# Reading a nanobody interface, swap by swap

The starting design is a 114-residue nanobody modelled against a CENP-V/GFA domain-containing protein from Pseudomonadota, resting mostly on the target's loops. Every structure and binding effect here comes from prediction, not experiment.

Target sequence: MNMYTGSCLCGGVAFEIDGELEPIQVCHCQQCRKAQGTALVTNIPVETTQLRWVRGEDLLKGYESTPGKQRVFCRECGSPVLSRLESLPGVVRIRAGLLNEALVTRPAFHFYVDSACNWWSIDDDLPQYPAGRS

Starting nanobody: QVQLVESGGGLVQVGGSLRLSCVVSGSISIKGYLGWYRQAPGKRREMVADIGSFGETIYAGSVKGRFTISRDNAKKTSYLQMNNVKPEDTGVYYCRLLWRRSYWGQGTQVTVSS

Predicted structure:
């Protein structure tokens, strides 16, 4: 399968991703936990040339959580959609949970595990990194 | 059928430099994560460095500032530049590609001598 579809909760934002997906990143950082209200966030890095907005691009709103980092969500329903970094232009990190199809890709690693919450534990054998990538 | 072949290991003096290479062969996309791991005798295999498709890196604290990982996607090759090596860097160095599953090389020995 070379085409994936996704949407926010209300369906107002919809997108397609053309091509194979990178492995999933599992982030435990405090900003991710606060932005989504969860123990962790699963992200897929996607080149913007693979990504097409089917509808609702004008419903997207960004929040700059640290200098150079935008967290983008649907302004109508609040669904987190992606994040992006100024230091990595042309790439976005899509929230894996928005994808509609069954995925062939799988989690690759956990990072920011030094910031992990104390009420949910990692029980797979994937690599765990204390901090992020740079 | 995917194969990873490490090269460049050998004997190096304390404070010296060494460059390891890992060539990925087979009909596979070289998307995903290329890593270098090492194993000293009697110890668990540990991550040394990892680099994603878009160049983001992670280093073990013990090598940060001394080692540099890079990749050449056209050549399907990952590199580990080891500078200012220490005796504790001695071990077998393994290349890893993570793409839907882990693929591992056979390893190359690095020995740091005084």
């Amino acid at each position: 399968m070379n085409m994936y579809t996704g949407s926010c909760l209300c369906g107002g934002v919809a997108f397609e991703i053309d091509g194979e997906l990178e492995p999933i990143q599992v982030c435990h950082c405090q900003q991710c936990r606060k932005a989504q209200g969860t123990a962790l966030v699963t992200n897929i890095p996607v080149e913007t040339t693979q990504l097409r907005w089917v509808r609702g691009e004008d419903l997207l709103k960004g929040y700059e959580s640290t200098p150079g980092k935008q967290r983008v969500f649907c302004r109508e329903c609040g669904s987190p959609v992606l994040s992006r970094l100024e230091s990595l232009p042309g790439v976005v990190r899509i929230r894996a949970g928005l994808l509609n199809e069954a995925l062939v890709t799988r989690p690759a690693f956990h990072f920011y595990v030094d910031s992990a919450c104390n009420w949910w534990s990692i029980d797979d054998d994937l690599p765990q990194y204390p901090a992020g990538r740079s | 059928q995917v194969q990873l072949v490490e090269s460049g290991g050998g004997l190096v003096q304390v404070g010296g430099s060494l460059r390891l290479s890992c060539v990925v062969s087979g009909s596979i996309s070289i998307k995903g994560y290329l890593g270098w791991y090492r194993q000293a005798p009697g110890k668990r295999r540990e991550m040394v460095a990892d680099i994603g498709s878009f160049g983001e890196t992670i280093y073990a604290g013990s090598v940060k500032g001394r080692f540099t990982i890079s990749r050449d996607n056209a050549k399907k090759t990952s590199y580990l530049q080891m500078n200012n090596v220490k005796p504790e860097d001695t071990g077998v160095y393994y290349c890893r590609l993570l793409w839907r599953r882990s693929y591992w090389g056979q390893g190359t020995q690095v020995t740091v001598s005084s």

Numbering is sequential along each chain, with no antibody scheme. In CDR1, Tyr33 lies against target Pro23, Ala108, Phe109 and Arg133. CDR2 reaches from target Glu22 to the C-terminal tail, while Trp99 in CDR3 covers target Glu20, Leu21 and Pro23. All swaps are in the nanobody, and each mutant is compared with the parent, the best design so far.

## 1. Ser29 to Asn and Glu56 to Phe

Ser29 in CDR1 only grazes target Glu20. Glu56 in CDR2 lies along target Arg133, with a backbone hydrogen bond between them. The pair is predicted to be strongly deleterious. The mutant cannot be placed reliably on the target, and neither swap can be blamed individually.

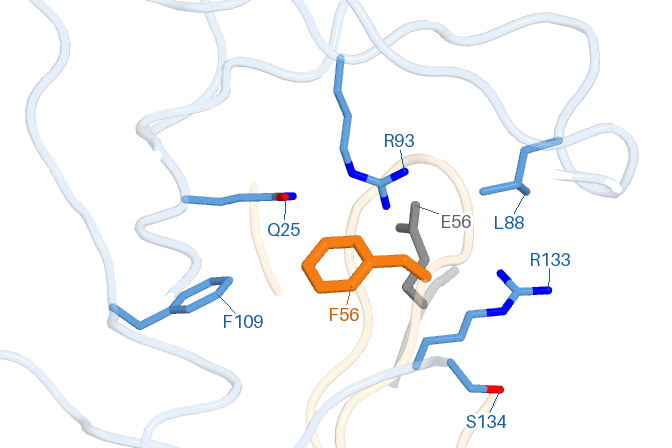
Glu56 to Phe near target Gln25, Arg93 and Arg133, with the old side chain gray, the new one orange and target residues blue. Dashes in these pictures mark polar contacts in a single prediction; the description keeps to bonds found in a majority of the models.

## 2. Glu56 to Leu

This time only Glu56, the neighbor of target Arg133, changes. The swap is predicted to be neutral, so the parent stays. Leucine touches target Leu88, Arg133 and Ser134, but the backbone hydrogen bond goes, as does the contact between Tyr33 and target Ala108. Gains and losses may cancel, and the acid seems dispensable here.

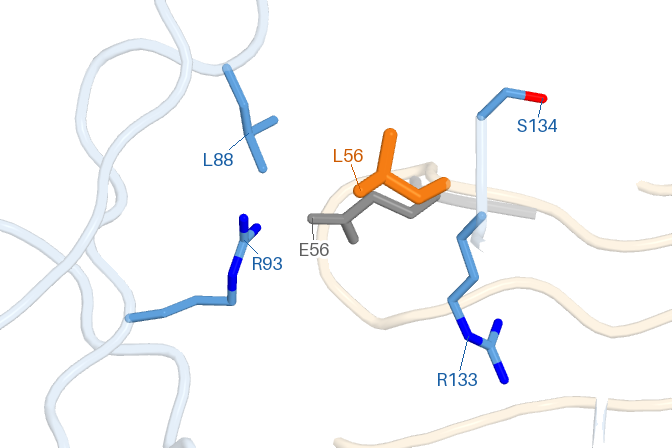
Glu56 to Leu among target Leu88, Arg93, Arg133 and Ser134.

## 3. Phe54 to Ile

Phe54 in CDR2 sits among target Glu22, Pro45, Glu47, Leu88 and Val91. The mutant ranks far worse and has no dependable binding position. Isoleucine is hydrophobic too, but its shorter, branched shape probably cannot cover this patch as a flat ring does.

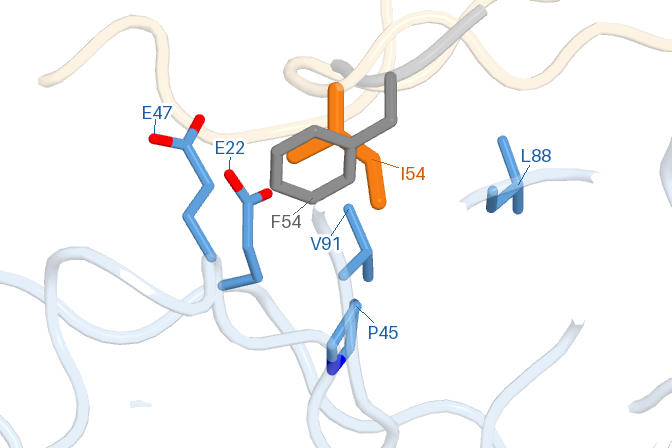
Phe54 to Ile beside target Glu22, Pro45, Glu47, Leu88 and Val91.

## 4. Ile51 to Gln

Ile51 in CDR2 makes only glancing contact with target Arg133. Glutamine is predicted to be very harmful, leaving the model unsure where the nanobody sits. So faint a contact cannot explain this. Position 51 usually faces into a nanobody's fold, so a polar group might unsettle CDR2.

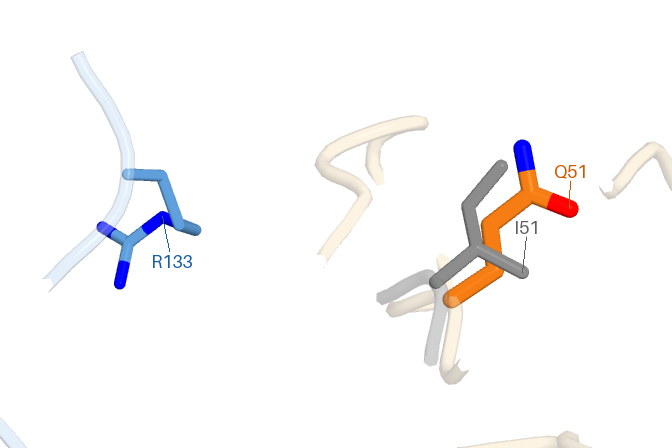
Ile51 to Gln near target Arg133.

## 5. Phe54 to Ser

A small hydroxyl side chain replaces the ring that spans target Glu22, Pro45, Glu47, Leu88 and Val91. This mutant scores far below the parent. No convincing complex emerges, which fits the idea that the patch needs broad nonpolar cover.

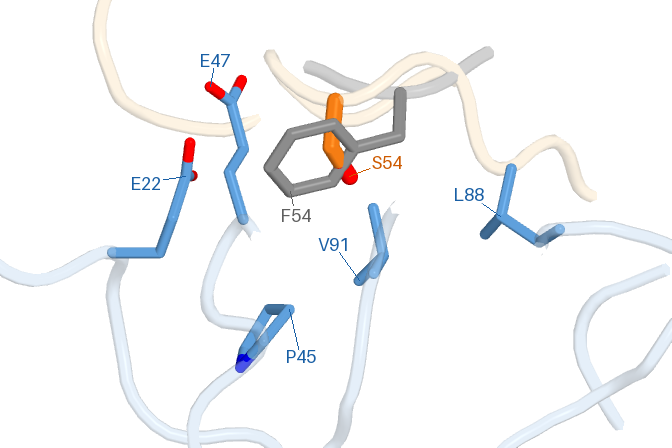
Phe54 to Ser, shown with target Glu22, Pro45, Glu47, Leu88 and Val91.

## 6. Ile58 to Val

Ile58 in CDR2 rests against target Tyr129, Gly132 and Arg133. Trimming it by one carbon is predicted to be beneficial, and Val58 is carried forward. Valine keeps Tyr129 and Arg133 and lets go of Gly132. The contacts offer no clear explanation, though the target's tail may settle more easily against a smaller group.

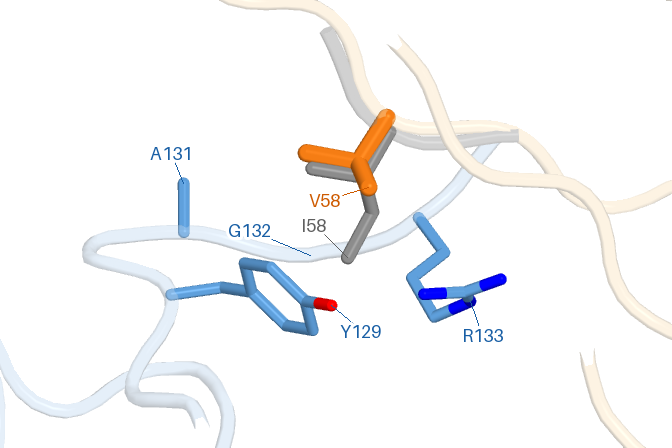
Ile58 to Val next to target Tyr129, Gly132 and Arg133.

## 7. Leu98 to Tyr

Leu98 in CDR3 touches just Ala108 on the target. The mutant is expected to be a stronger binder and becomes the parent. Tyrosine reaches target Pro23, Pro107 and Ala108 and hydrogen bonds to the Pro107 backbone. Aromatic rings sit well against prolines, and this fuller fit probably outweighs a lost contact between Lys31 and target Glu20.

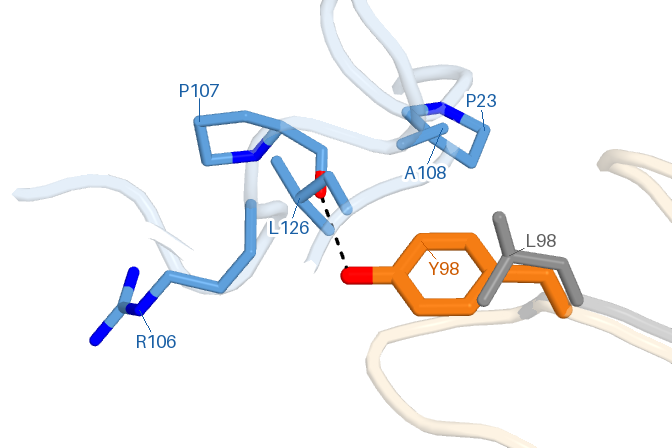
Leu98 to Tyr with target Pro23, Pro107 and Ala108.

## 8. Thr57 to Asp and Arg100 to His

Thr57 in CDR2 shares a backbone-to-backbone hydrogen bond with target Ser134. In this parent, Arg100 in CDR3 forms a salt bridge with target Glu20 and touches target Val104. Together the swaps are predicted to be harmless but no improvement, and neither is kept.

Asp57 preserves the backbone bond, which needs no particular side chain. His100 retains Val104 but loses the salt bridge, while Lys31 returns to target Glu20, perhaps compensating.

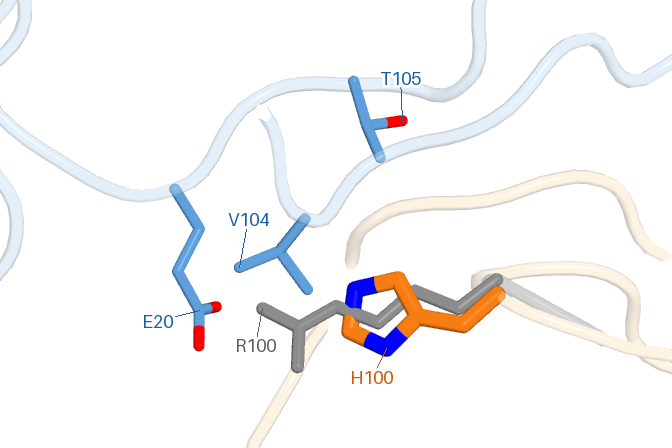
Arg100 to His near target Glu20, Val104 and Thr105.

## 9. Glu56 to Lys and Arg100 to Pro

Glu56 runs alongside target Arg133, and Arg100 engages target Glu20 and Val104. The double mutant ranks far worse, and its position on the target is uncertain. Lysine could be repelled by Arg133, while proline removes a salt bridge and constrains CDR3, but their effects cannot be separated here.

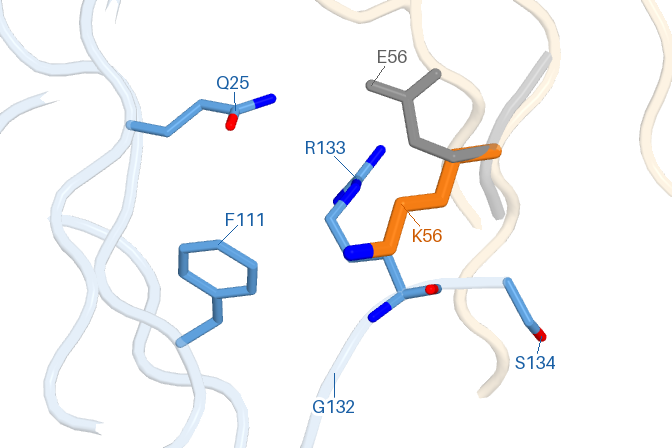
Glu56 to Lys, laid onto the parent's pose, near target Gln25, Arg133 and Ser134.

## 10. Phe54 to Ser with Val58 and Tyr98 present

In the current parent, Phe54 still covers target Glu22, Pro45, Glu47, Leu88 and Val91. Serine is predicted to be harmful, though less so than in mutant 5.

A complex does form, with Ser54 just brushing target Leu88 and Val91. Ser29 gains a hydrogen bond to target Glu20, Lys31 also touches that residue, and Glu56 forms a salt bridge with target Arg133. These additions apparently cannot replace the ring.

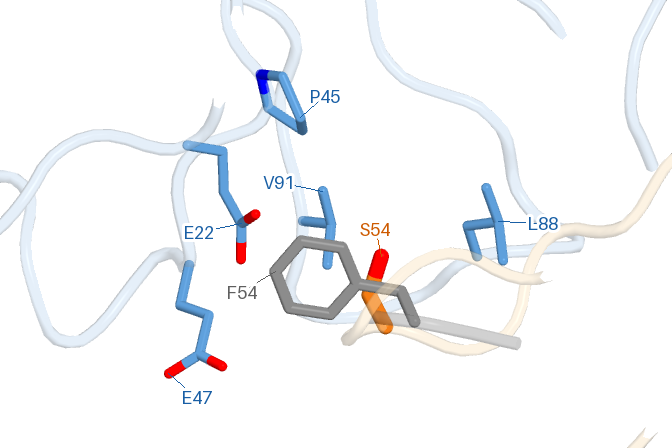
Phe54 to Ser in the updated parent, beside target Glu22, Pro45, Glu47, Leu88 and Val91.

## 11. Ser53 to Asn

Ser53 in CDR2 hydrogen bonds to target Glu22. The asparagine mutant scores above the parent and takes its place. Asn53 keeps the hydrogen bond and also lies against Glu22, so the larger amide probably helps by fitting more closely around the acid.

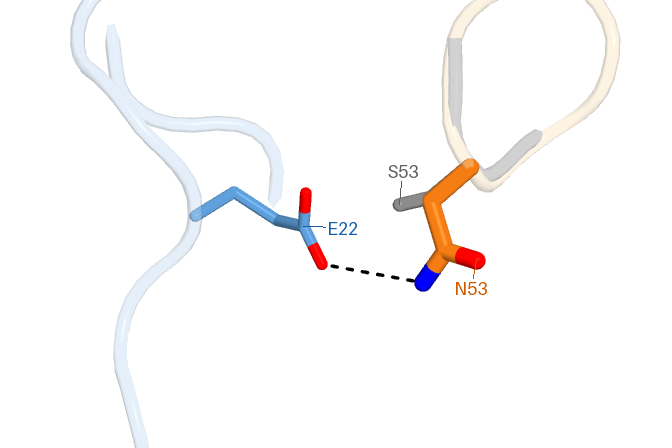
Ser53 to Asn beside target Glu22.

## 12. Arg100 to Pro

In the new parent, Arg100 touches only target Val104. With proline there, the mutant is expected to be a weaker binder. Pro100 finds no lasting partner, and Trp99 loses contact with target Glu22 as Lys31 gains it. In this version of CDR3, proline seems to give up a contact and disturb its neighbor.

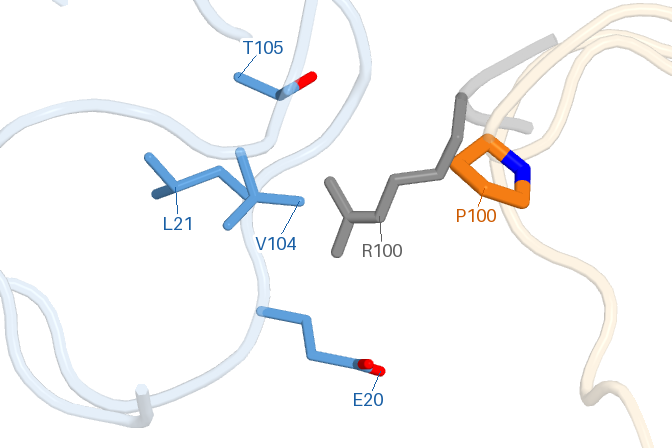
Arg100 to Pro near target Glu20, Leu21, Val104 and Thr105.

## 13. Gly32 to Glu

Gly32 in CDR1 hydrogen bonds through its backbone to target Glu22. The swap is predicted to be severely deleterious.

Glu32 holds no consistent contact. Lys31 moves against target residues 20 to 22, while Trp99 loses target Glu20 and Leu21, and Phe54 loses target Leu88. Added bulk and negative charge beside Glu22 probably push the interface out of place.

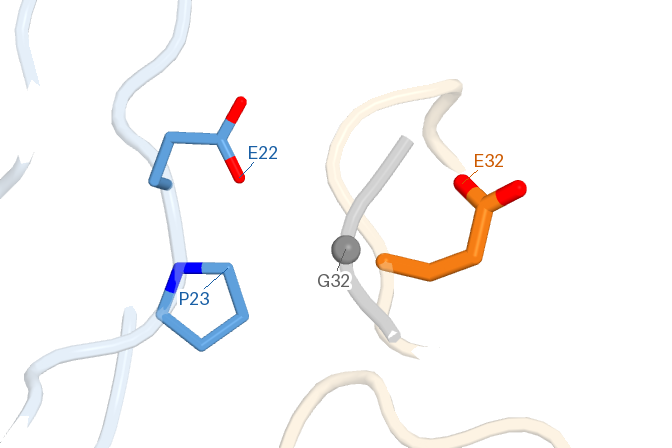
Gly32 to Glu next to target Glu22 and Pro23.

## 14. Asp50 to Asn

Asp50 in CDR2 forms a salt bridge with target Arg133. Its amide counterpart scores far below the parent and yields no trustworthy complex. The two side chains are almost the same size, so the missing charge is the likely cause.

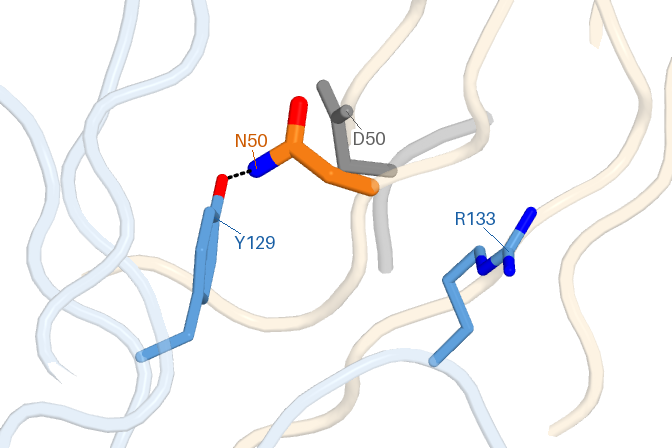
Asp50 to Asn with target Tyr129 and Arg133.

## 15. Arg100 to Pro and Arg101 to Pro

Arg100 touches target Val104, while its CDR3 neighbor Arg101 has no regular partner on the target. The pair is predicted to be helpful, and both prolines enter the parent.

Pro100 now meets target Pro23 and Arg106, while Pro101 stays clear of the target. Only Pro101 distinguishes this mutant from mutant 12, so it may shape the loop to bring Pro100 onto the surface.

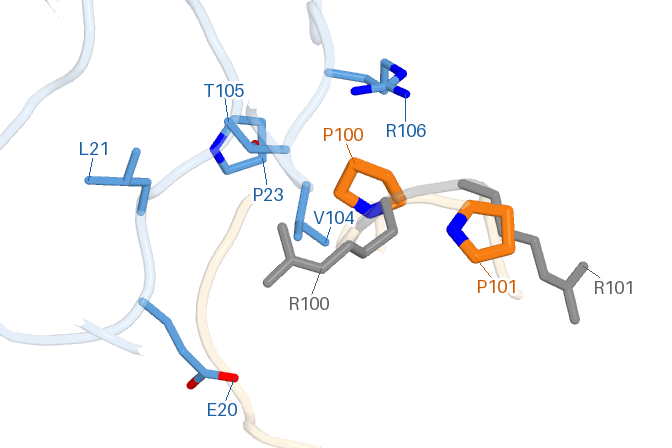
Arg100 to Pro and Arg101 to Pro near target Pro23, Val104 and Arg106.

## 16. Tyr33 to Leu and Trp99 to Lys

Tyr33 contacts target Pro23, Ala108, Phe109 and Arg133 and hydrogen bonds to target Gln25. Trp99 stretches across target residues 20 to 23. This mutant is expected to be a much weaker binder.

Leu33 keeps only Phe109, and Lys99 offers just a salt bridge with target Glu20. Lys31 loses its own salt bridge to that acid, although it and Ser29 gain hydrogen bonds there. Pro100 also leaves target Pro23. Lost aromatic surface is the likely cost, but each ring's share is unknown.

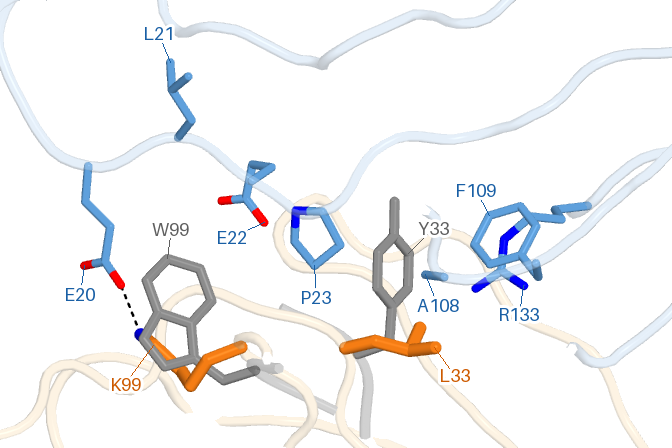
Tyr33 to Leu and Trp99 to Lys with target Glu20, Pro23, Phe109 and Arg133.

## 17. Asn53 to Ser and Pro100 to Arg

Asn53 hydrogen bonds to and rests against target Glu22, while Pro100 touches target Pro23 and Arg106. Restoring both starting residues gives a mutant that ranks far worse.

Ser53 keeps only the hydrogen bond, and Arg100 turns to target Val104 and Thr105. Lys31 trades its salt bridge with target Glu20 for contact with target Glu22. Either swap may contribute, but Pro101 is evidently not enough without them.

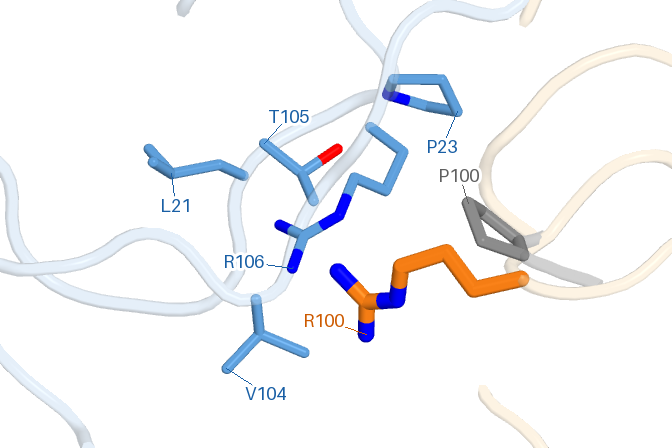
Pro100 to Arg among target Pro23, Val104, Thr105 and Arg106.

## What this target wants from a binder

Mutant 15 is the best design overall. It carries Asn53, Val58, Tyr98, Pro100 and Pro101, ranks far better than the start, and has a confidently predicted interface.

Final nanobody: QVQLVESGGGLVQVGGSLRLSCVVSGSISIKGYLGWYRQAPGKRREMVADIGNFGETVYAGSVKGRFTISRDNAKKTSYLQMNNVKPEDTGVYYCRLYWPPSYWGQGTQVTVSS

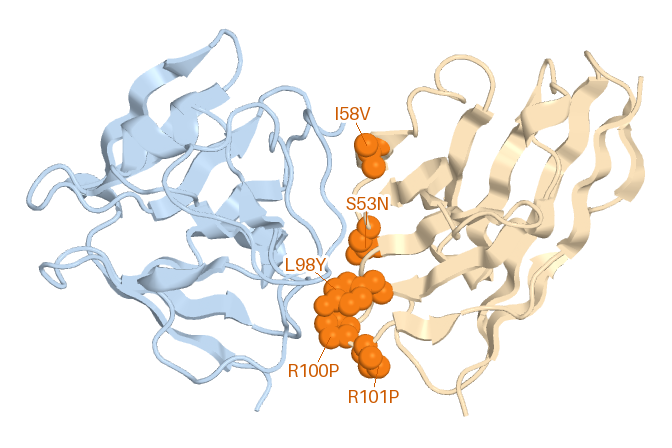
The whole final complex, with the target pale blue, the nanobody pale orange and side chains that differ from the start as orange spheres.

The predictions favor aromatic rings on the target's nonpolar patches: Phe54 over target Pro45, Leu88 and Val91, and Tyr33, Tyr98 and Trp99 around target Pro23. Tyr33 and Trp99 were only tested together. In CDR3, proline at 100 is favored with a second proline at 101.

Target Glu22 appears best served by the backbone of Gly32 and the amide of Asn53, and Lys31 pairs with target Glu20 in the final model. Along the target's tail, the predictions favor an acid at 50 for Arg133 and a compact valine at 58, with framework Met47 also touching target Tyr129. Position 57 bonds through its backbone. Position 56 tolerated leucine in the starting design, though Glu56 in the final model adds a hydrogen bond to target Gln25 and a salt bridge with target Arg93.

They argue against shrinking Phe54, neutralizing Asp50, putting an acid at 32, making Ile51 polar, removing the rings at 33 and 99 together, or adding Pro100 alone.